Biochemist: The target is a DUF1905 domain-containing protein from Tateyamaria.

Target sequence: MSNNWIWFEGVIEPLEWGKNTYTILRLPDDVIAALPPKTKRIEGEFGDVPINLALTKAPVLDGTFVYAGKTFLRDSGLDVGLPFDARIRPVDPTLVEVPEDVMAAIRGAGRSADWTSLTPGQQRAKLHLVNTAKRADTRAKRIAKLISEL

Starting minibinder: SLKEKYPDITDAEIEVLENIALDAADMSRSGVAGLLRIALGDISEERINKLISYLKELLGGADEEYNFDFDDDQ

Structure prediction before any mutation:
């Protein structure tokens, strides 16, 4: 399962829906067929760019896609409309990569049981602000805030 | 708890929010709203605003040194 990469040619393209234009990557039908039916997130690379993205099923649009927002496009350097080599696999819904400094702080505060009681989605979401910190003092403050909110 | 602050948000809505939270964290408000409508169907603007408030809390809430893109559309 985790070693079975799905390779495809990807392209990010506009999607007009309602009053908005979104930038998405629509999964080819054979890629969708190769994924486990209940897959909710995928990981891999678009070109050389690591990704971990939610699958969005669009019954009204008859498809499955991932959203490639403004920040992602800026940070990745990928261009709308230009094809790239892609590989993906389903994210293991039970695994959350917790940085060692965060895990050590949780243990040191005696909050491991509270952390374990969270769903994987809650755990991933709470790590967001820690993972985006660029300065060590900001990271430390965000770790402390994370622990205080357990 | 977050459930106590938002007692009328359903478990199905929470599951969607938890799944997309990291993707939504750097989306505009209109982008998040569209993603929610795709995932949850035809829901009101008022409902979307409530779900976005929940999403912000899920992601650790406001931080003076960090602003979510979906907050800048207000």
């Amino acid at each position: 399962m985790s070693n079975n990469w799905i390779w495809f040619e990807g392209v990010i393209e506009p999607l007009e829906w309602g009053k908005n234009t979104y930038t998405i990557l629509r999964l080819p039908d054979d890629v969708i067929a190769a994924l486990p039916p209940k897959t909710k997130r995928i990981e891999g690379e678009f070109g050389d760019v690591p990704i971990n993205l939610a699958l969005t099923k669009a019954p009204v649009l008859d498809g499955t896609f991932v959203y490639a927002g403004k920040t992602f496009l800026r940070d990745s350097g990928l261009d709308v409309g230009l094809p790239f080599d892609a590989r993906i696999r389903p994210v293991d819904p039970t695994l959350v990569e917790v940085p060692e400094d965060v895990m050590a702080a949780i243990r040191g505060a005696g909050r491991s049981a509270d952390w374990t009681s969270l769903t994987p989605g809650q755990q991933r979401a709470k790590l967001h602000l820690v993972n985006t910190a660029k300065r060590a003092d900001t990271r430390a403050k965000r770790i402390a805030k994370l622990i205080s909110e357990l | 708890s977050l459930k106590e602050k938002y007692p009328d948000i359903t478990d199905a809505e929470i599951e969607v929010l938890e799944n997309i939270a990291l993707d939504a964290a750097d989306m505009s408000r209109s982008g998040v709203a569209g993603l929610l409508r795709i995932a949850l169907g035809d829901i009101s603007e008022e409902r979307i605003n409530k779900l976005i408030s929940y999403l912000k809390e899920l992601l650790g809430g406001a931080d003076e040194e960090y602003n979510f893109d979906f907050d800048d559309d207000q």

Structural biologist: All structures and binding effects here are predicted by computation, and none is measured experimentally.

Biochemist: What does L35K, in the binder's second helix, do?

Structural biologist: Predicted affinity is lower than for the starting design, which remains our reference. Leu35 rests against the target's Thr56, whereas the lysine mutant cannot be placed reliably on the target. A charged side chain is probably costly where leucine supplies nonpolar packing.

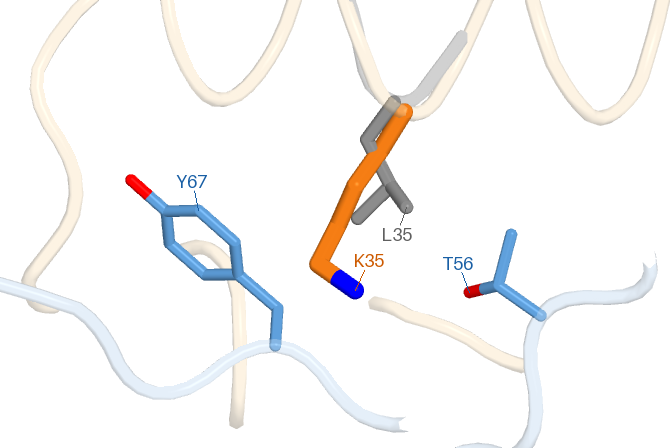
L35K overlaid on the earlier pose, with the old side chain gray, the new one orange, and target residues Thr56 and Tyr67 blue. Throughout, dashed lines are the polar contacts of just the one model drawn; a bond that most other predictions lack is treated as absent in the text.

Biochemist: And I38V, along the same helix?

Structural biologist: Predicted affinity is about the same, so the reference stays. Both side chains touch the target's Trp17 and Thr56, with valine exchanging Phe65 for Ala58. Elsewhere, binder Asp26 gains hydrogen bonds to target Thr71 and Phe72. This patch seems to tolerate a slightly smaller hydrophobic group.

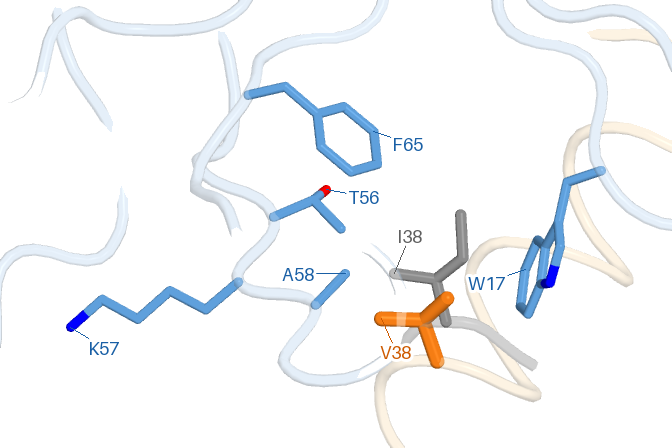
I38V with target residues Trp17, Thr56, Ala58 and Phe65.

Biochemist: What about G61M, in the loop after the third helix?

Structural biologist: It is about level by the score and is not kept. Gly61 grazes the target's Lys145, while methionine finds no lasting partner. The binder shifts and its Asp63 loses a salt bridge to target Arg142, apparently at little net cost.

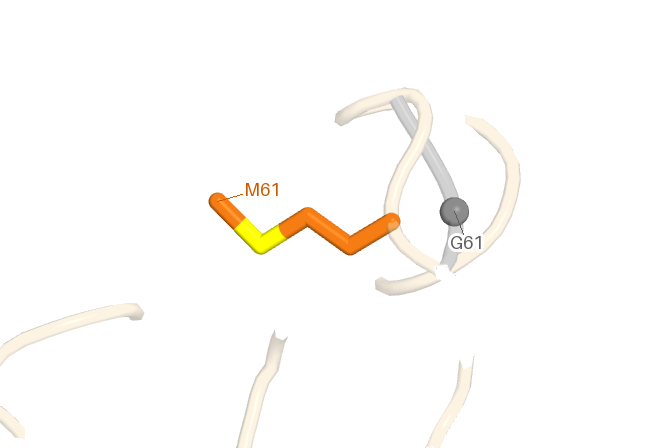
G61M, with the old binder overlaid on the new pose and no target residue near enough to draw.

Biochemist: How does the neighboring A62Q fare?

Structural biologist: Predicted binding is essentially unchanged, and alanine stays. The backbone of Ala62 hydrogen-bonds to the target's Lys145, which glutamine only brushes. That suggests this particular loop bond contributes little.

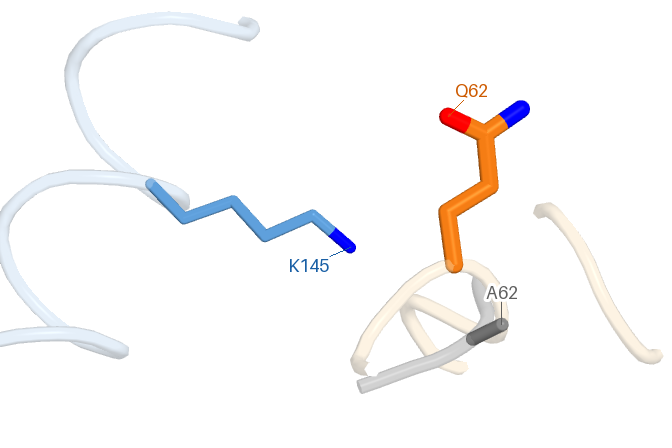
A62Q with target residue Lys145.

Biochemist: What happens with D23A, in the first helix?

Structural biologist: The mutant is predicted to bind far more weakly. Asp23 forms a salt bridge with the target's Arg41, and both lies against Ala54 and hydrogen-bonds to its backbone. Alanine's methyl group can supply neither polar interaction, and no dependable binding arrangement emerges. The carboxylate likely helps anchor this helix, and we retain it.

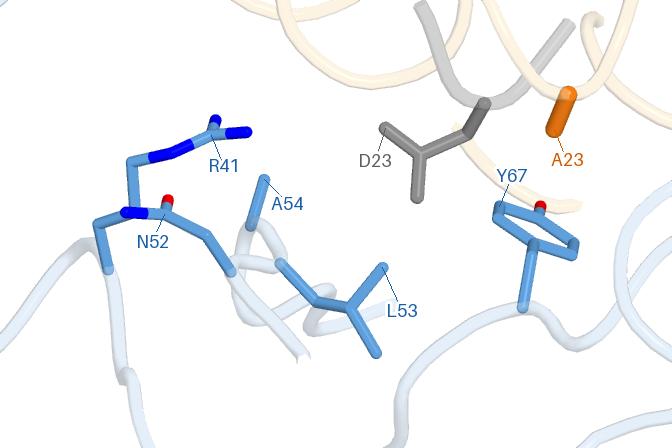
D23A with target residues including Arg41, Ala54 and Tyr67.

Biochemist: And L22P, one position earlier?

Structural biologist: This is a better predicted binder and becomes the reference. Leu22 sits against the target's Arg124 and His128. Proline keeps the His128 contact and adds a backbone hydrogen bond to it. Binder Asn19 also gains contact with target Ala54, and binder Asp26 a hydrogen bond to target Thr71. Proline often disrupts helices, but here its constrained backbone may present this stretch more favorably.

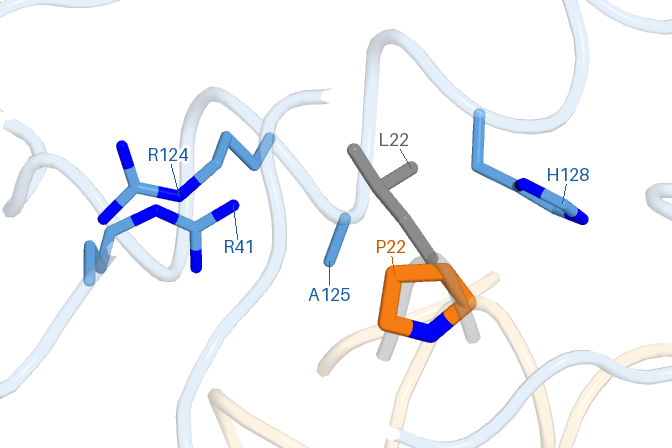
L22P with target residues Arg41, Arg124, Ala125 and His128.

Biochemist: What does L59I do in the third helix?

Structural biologist: It is inferior by the score, so leucine stays. In the current reference, Leu59 lightly touches the target's Ala125 and Leu129, and isoleucine retains only the Leu129 touch. Branching nearer the backbone may suit this helix less well, though such faint contacts explain little.

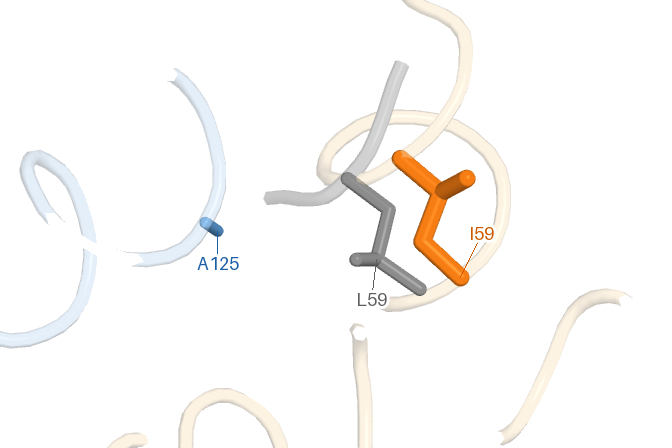
L59I with target residue Ala125.

Biochemist: How about G34V, in the second helix?

Structural biologist: Predicted affinity is lower, and the substitution is dropped. Gly34 skims the target's Trp17 and Tyr22, while valine presses against Trp17. Binder Asn19 trades target Ala54 for Lys40 and Arg41, binder Pro22 loses its bond to target His128, and binder Met27 leaves target Tyr22. The added bulk seems to gain local packing by disturbing the fit elsewhere.

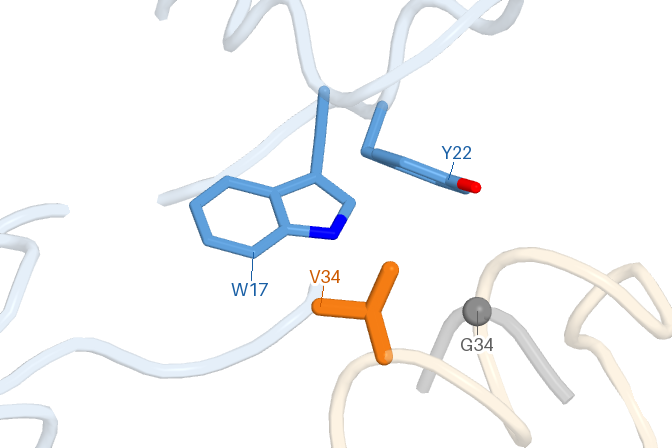
G34V with target residues Trp17 and Tyr22.

Biochemist: What comes of E18Q, in the first helix?

Structural biologist: It gives a poorer predicted binder, so glutamate remains. Glu18 hydrogen-bonds to the target's Thr119 and lies against Gly121. Glutamine instead contacts target Arg124 and bonds to its backbone. The binder moves, and its Pro22, Asp26 and Ser30 lose hydrogen bonds to target His128, Thr71 and Asn20, respectively. Since the two side chains are similar in size, the carboxylate itself probably helps set the pose.

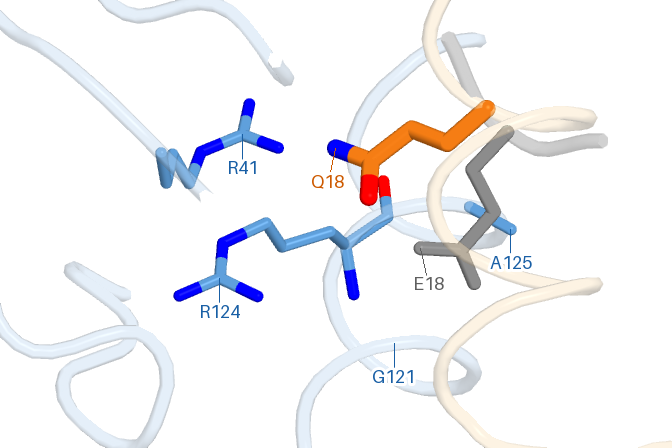
E18Q, with the old binder overlaid on the new pose beside target residues Arg41, Gly121, Arg124 and Ala125.

Biochemist: And I38R, in the second helix?

Structural biologist: Predicted affinity is far lower, leaving the reference unchanged. Ile38 now nestles against the target's Trp17 and Tyr22, but with arginine the binder has no convincing placement. Given that valine was tolerated earlier, this aromatic patch seems to prefer a compact nonpolar group to a long, charged one.

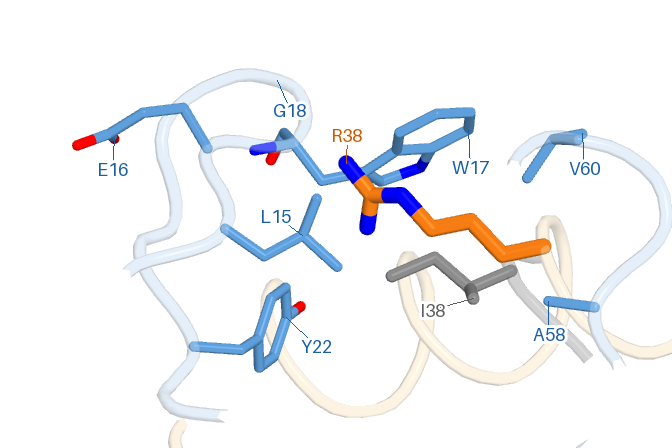
I38R overlaid on the earlier pose, with target residues including Leu15, Trp17, Tyr22 and Ala58.

Biochemist: What is the effect of D26H, in the first helix?

Structural biologist: This mutant is predicted to bind more weakly and is set aside. Asp26 hydrogen-bonds to the target's Thr71, which histidine hardly touches. The bond from binder Pro22 to target His128 also disappears. The bulkier ring probably cannot reproduce the carboxylate's hydrogen-bonding geometry.

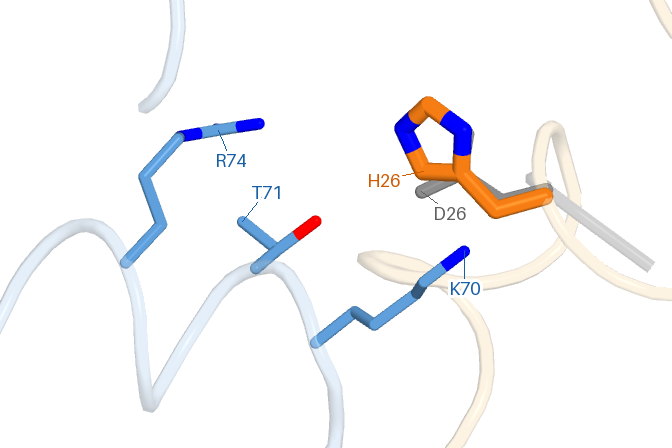
D26H, with the old binder overlaid on the new pose beside target residues Lys70, Thr71 and Arg74.

Biochemist: How does E18Y compare with the reference?

Structural biologist: It is far inferior by the score and is not adopted. Tyrosine keeps the contact with the target's Gly121 but lacks glutamate's bond to Thr119. The pose shifts, and the binder's Pro22, Asp26 and Ser30 again lose hydrogen bonds. Both replacements at this position remove the charge and the Thr119 bond, and the large ring may add a steric penalty.

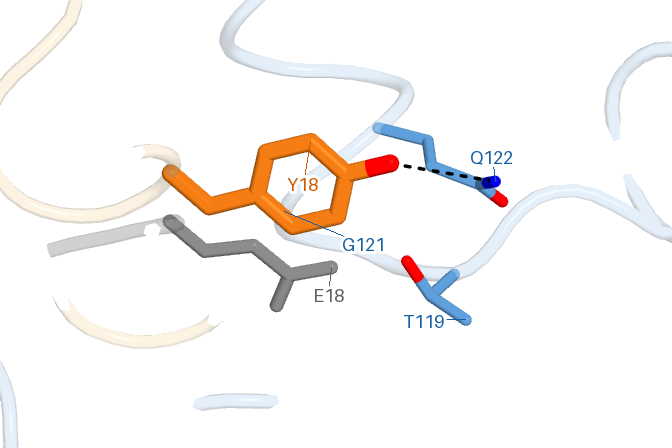
E18Y with target residues Thr119, Gly121 and Gln122.

Biochemist: What about M27Q, in the loop between the first two helices?

Structural biologist: Predicted affinity is higher, so M27Q joins L22P in the reference. Methionine and glutamine both lean on the target's Tyr22, so the contacts do not explain the gain. A polar amide might be more comfortable at a partly exposed site, but that is conjecture.

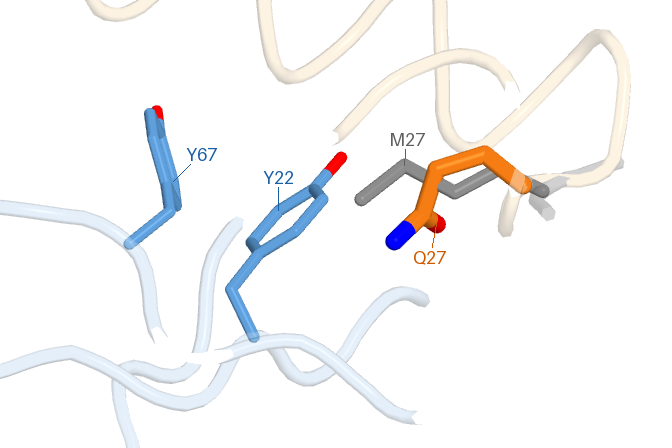
M27Q with target residues Tyr22 and Tyr67.

Biochemist: And G41P, in the loop after the second helix?

Structural biologist: That makes a far poorer predicted binder, and glycine stays. The binder's Gly41 has no persistent target contact, yet the mutant's position on the target becomes uncertain. Lost contacts at this residue cannot account for that. Glycine permits backbone angles that proline forbids, so the loop may need it to arrange the helices.

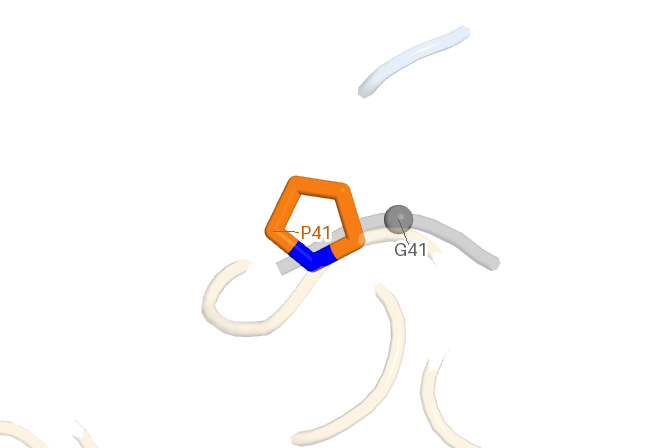
G41P, with no target residue near enough to draw.

Biochemist: What does G31E do in the second helix?

Structural biologist: The mutant is predicted to bind much more weakly and is discarded. The backbone of Gly31 hydrogen-bonds to the target's Tyr22. Glutamate instead contacts target Tyr67 and Lys70, bonding to the latter's backbone. Binder Gln27 loses its packing and Leu35 its backbone bond with target Tyr22, while binder Asp23 leaves target Tyr67. Having no side chain here probably lets the helix approach closely.

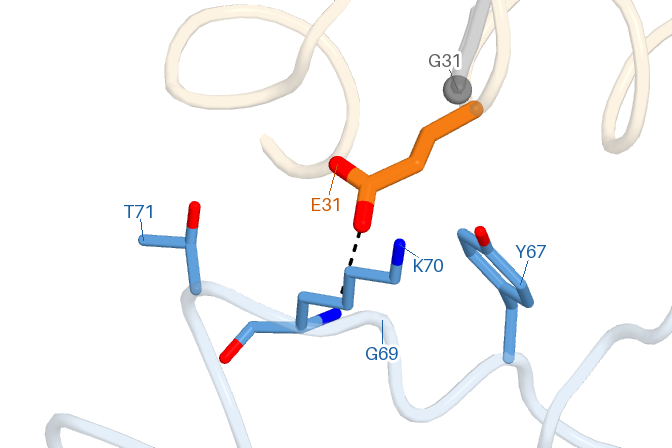
G31E, with the old binder overlaid on the new pose beside target residues Tyr67, Gly69, Lys70 and Thr71.

Biochemist: How about L59Y, in the third helix?

Structural biologist: Predicted affinity is much lower, so we keep leucine. Leu59 meets the target's Ala125, and tyrosine reaches His128 as well. However, the binder shifts, its Glu18 loses target Thr119 and Gly121, and its Gln27 loses target Tyr22. Accommodating the ring seems to pull other contacts out of register.

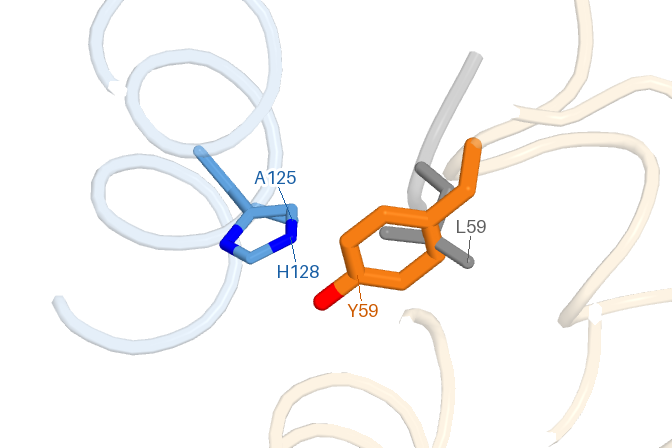
L59Y with target residues Ala125 and His128.

Biochemist: And D26E, in the first helix?

Structural biologist: It is predicted to bind more tightly and becomes the reference. Asp26 contacts the target's Lys70 and Thr71, hydrogen-bonding to the threonine's side chain and backbone. Glutamate preserves those bonds, adds one to the Lys70 backbone, and lies against Gly69 and Lys70. The extra methylene probably lets the same charged group reach further along the target's backbone.

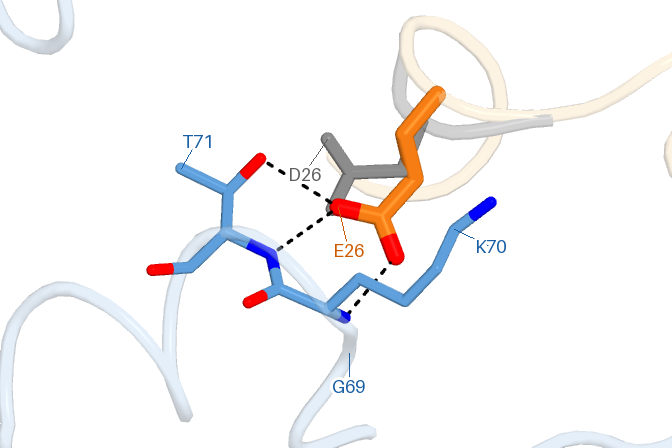
D26E with target residues Gly69, Lys70 and Thr71.

Biochemist: Which design is best overall?

Structural biologist: L22P/D26E/M27Q, which is a far better predicted binder than the starting design and has a confidently modelled interface.

Final sequence: SLKEKYPDITDAEIEVLENIAPDAAEQSRSGVAGLLRIALGDISEERINKLISYLKELLGGADEEYNFDFDDDQ

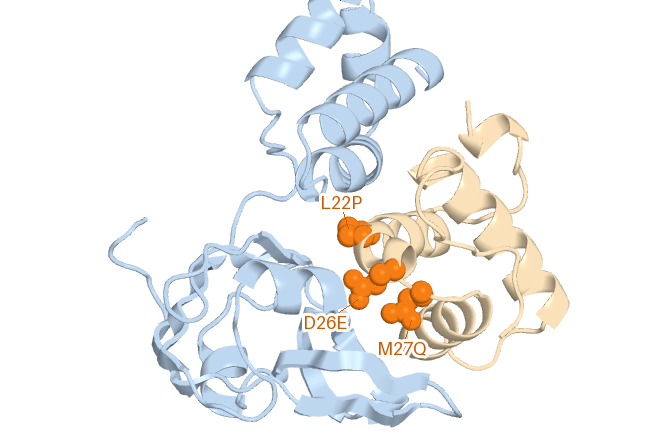
The final complex, with the target pale blue, the binder pale orange, and the L22P/D26E/M27Q side chains as orange spheres.

Biochemist: So what does this target want from a binder?

Structural biologist: The predictions favor well-placed carboxylates along the binder's first helix: Glu18 at target Thr119, and Glu26 at target Lys70 and Thr71. Binder Asp23 also looks important, although it pairs with target Arg41 at the start and rests against Tyr67 in the final model. Proline is favored at binder position 22, against target His128, and glutamine at 27, against target Tyr22.

In the second helix, they favor glycine at 31 and 34, with nonpolar Leu35 and Ile38 covering the target's aromatic patch of Trp17, Tyr22 and Tyr67. In the third, Leu59 suits the surface at target Ala125 better than isoleucine or tyrosine does. Binder positions 61 and 62 appear indifferent to the substitutions tried.

The predictions argue against removing those first-helix carboxylates, putting positive charges at 35 or 38, adding bulk at 31, 34 or 59, or placing proline at 41. An added local contact is a poor trade when it displaces the hydrogen bonds across the rest of the interface.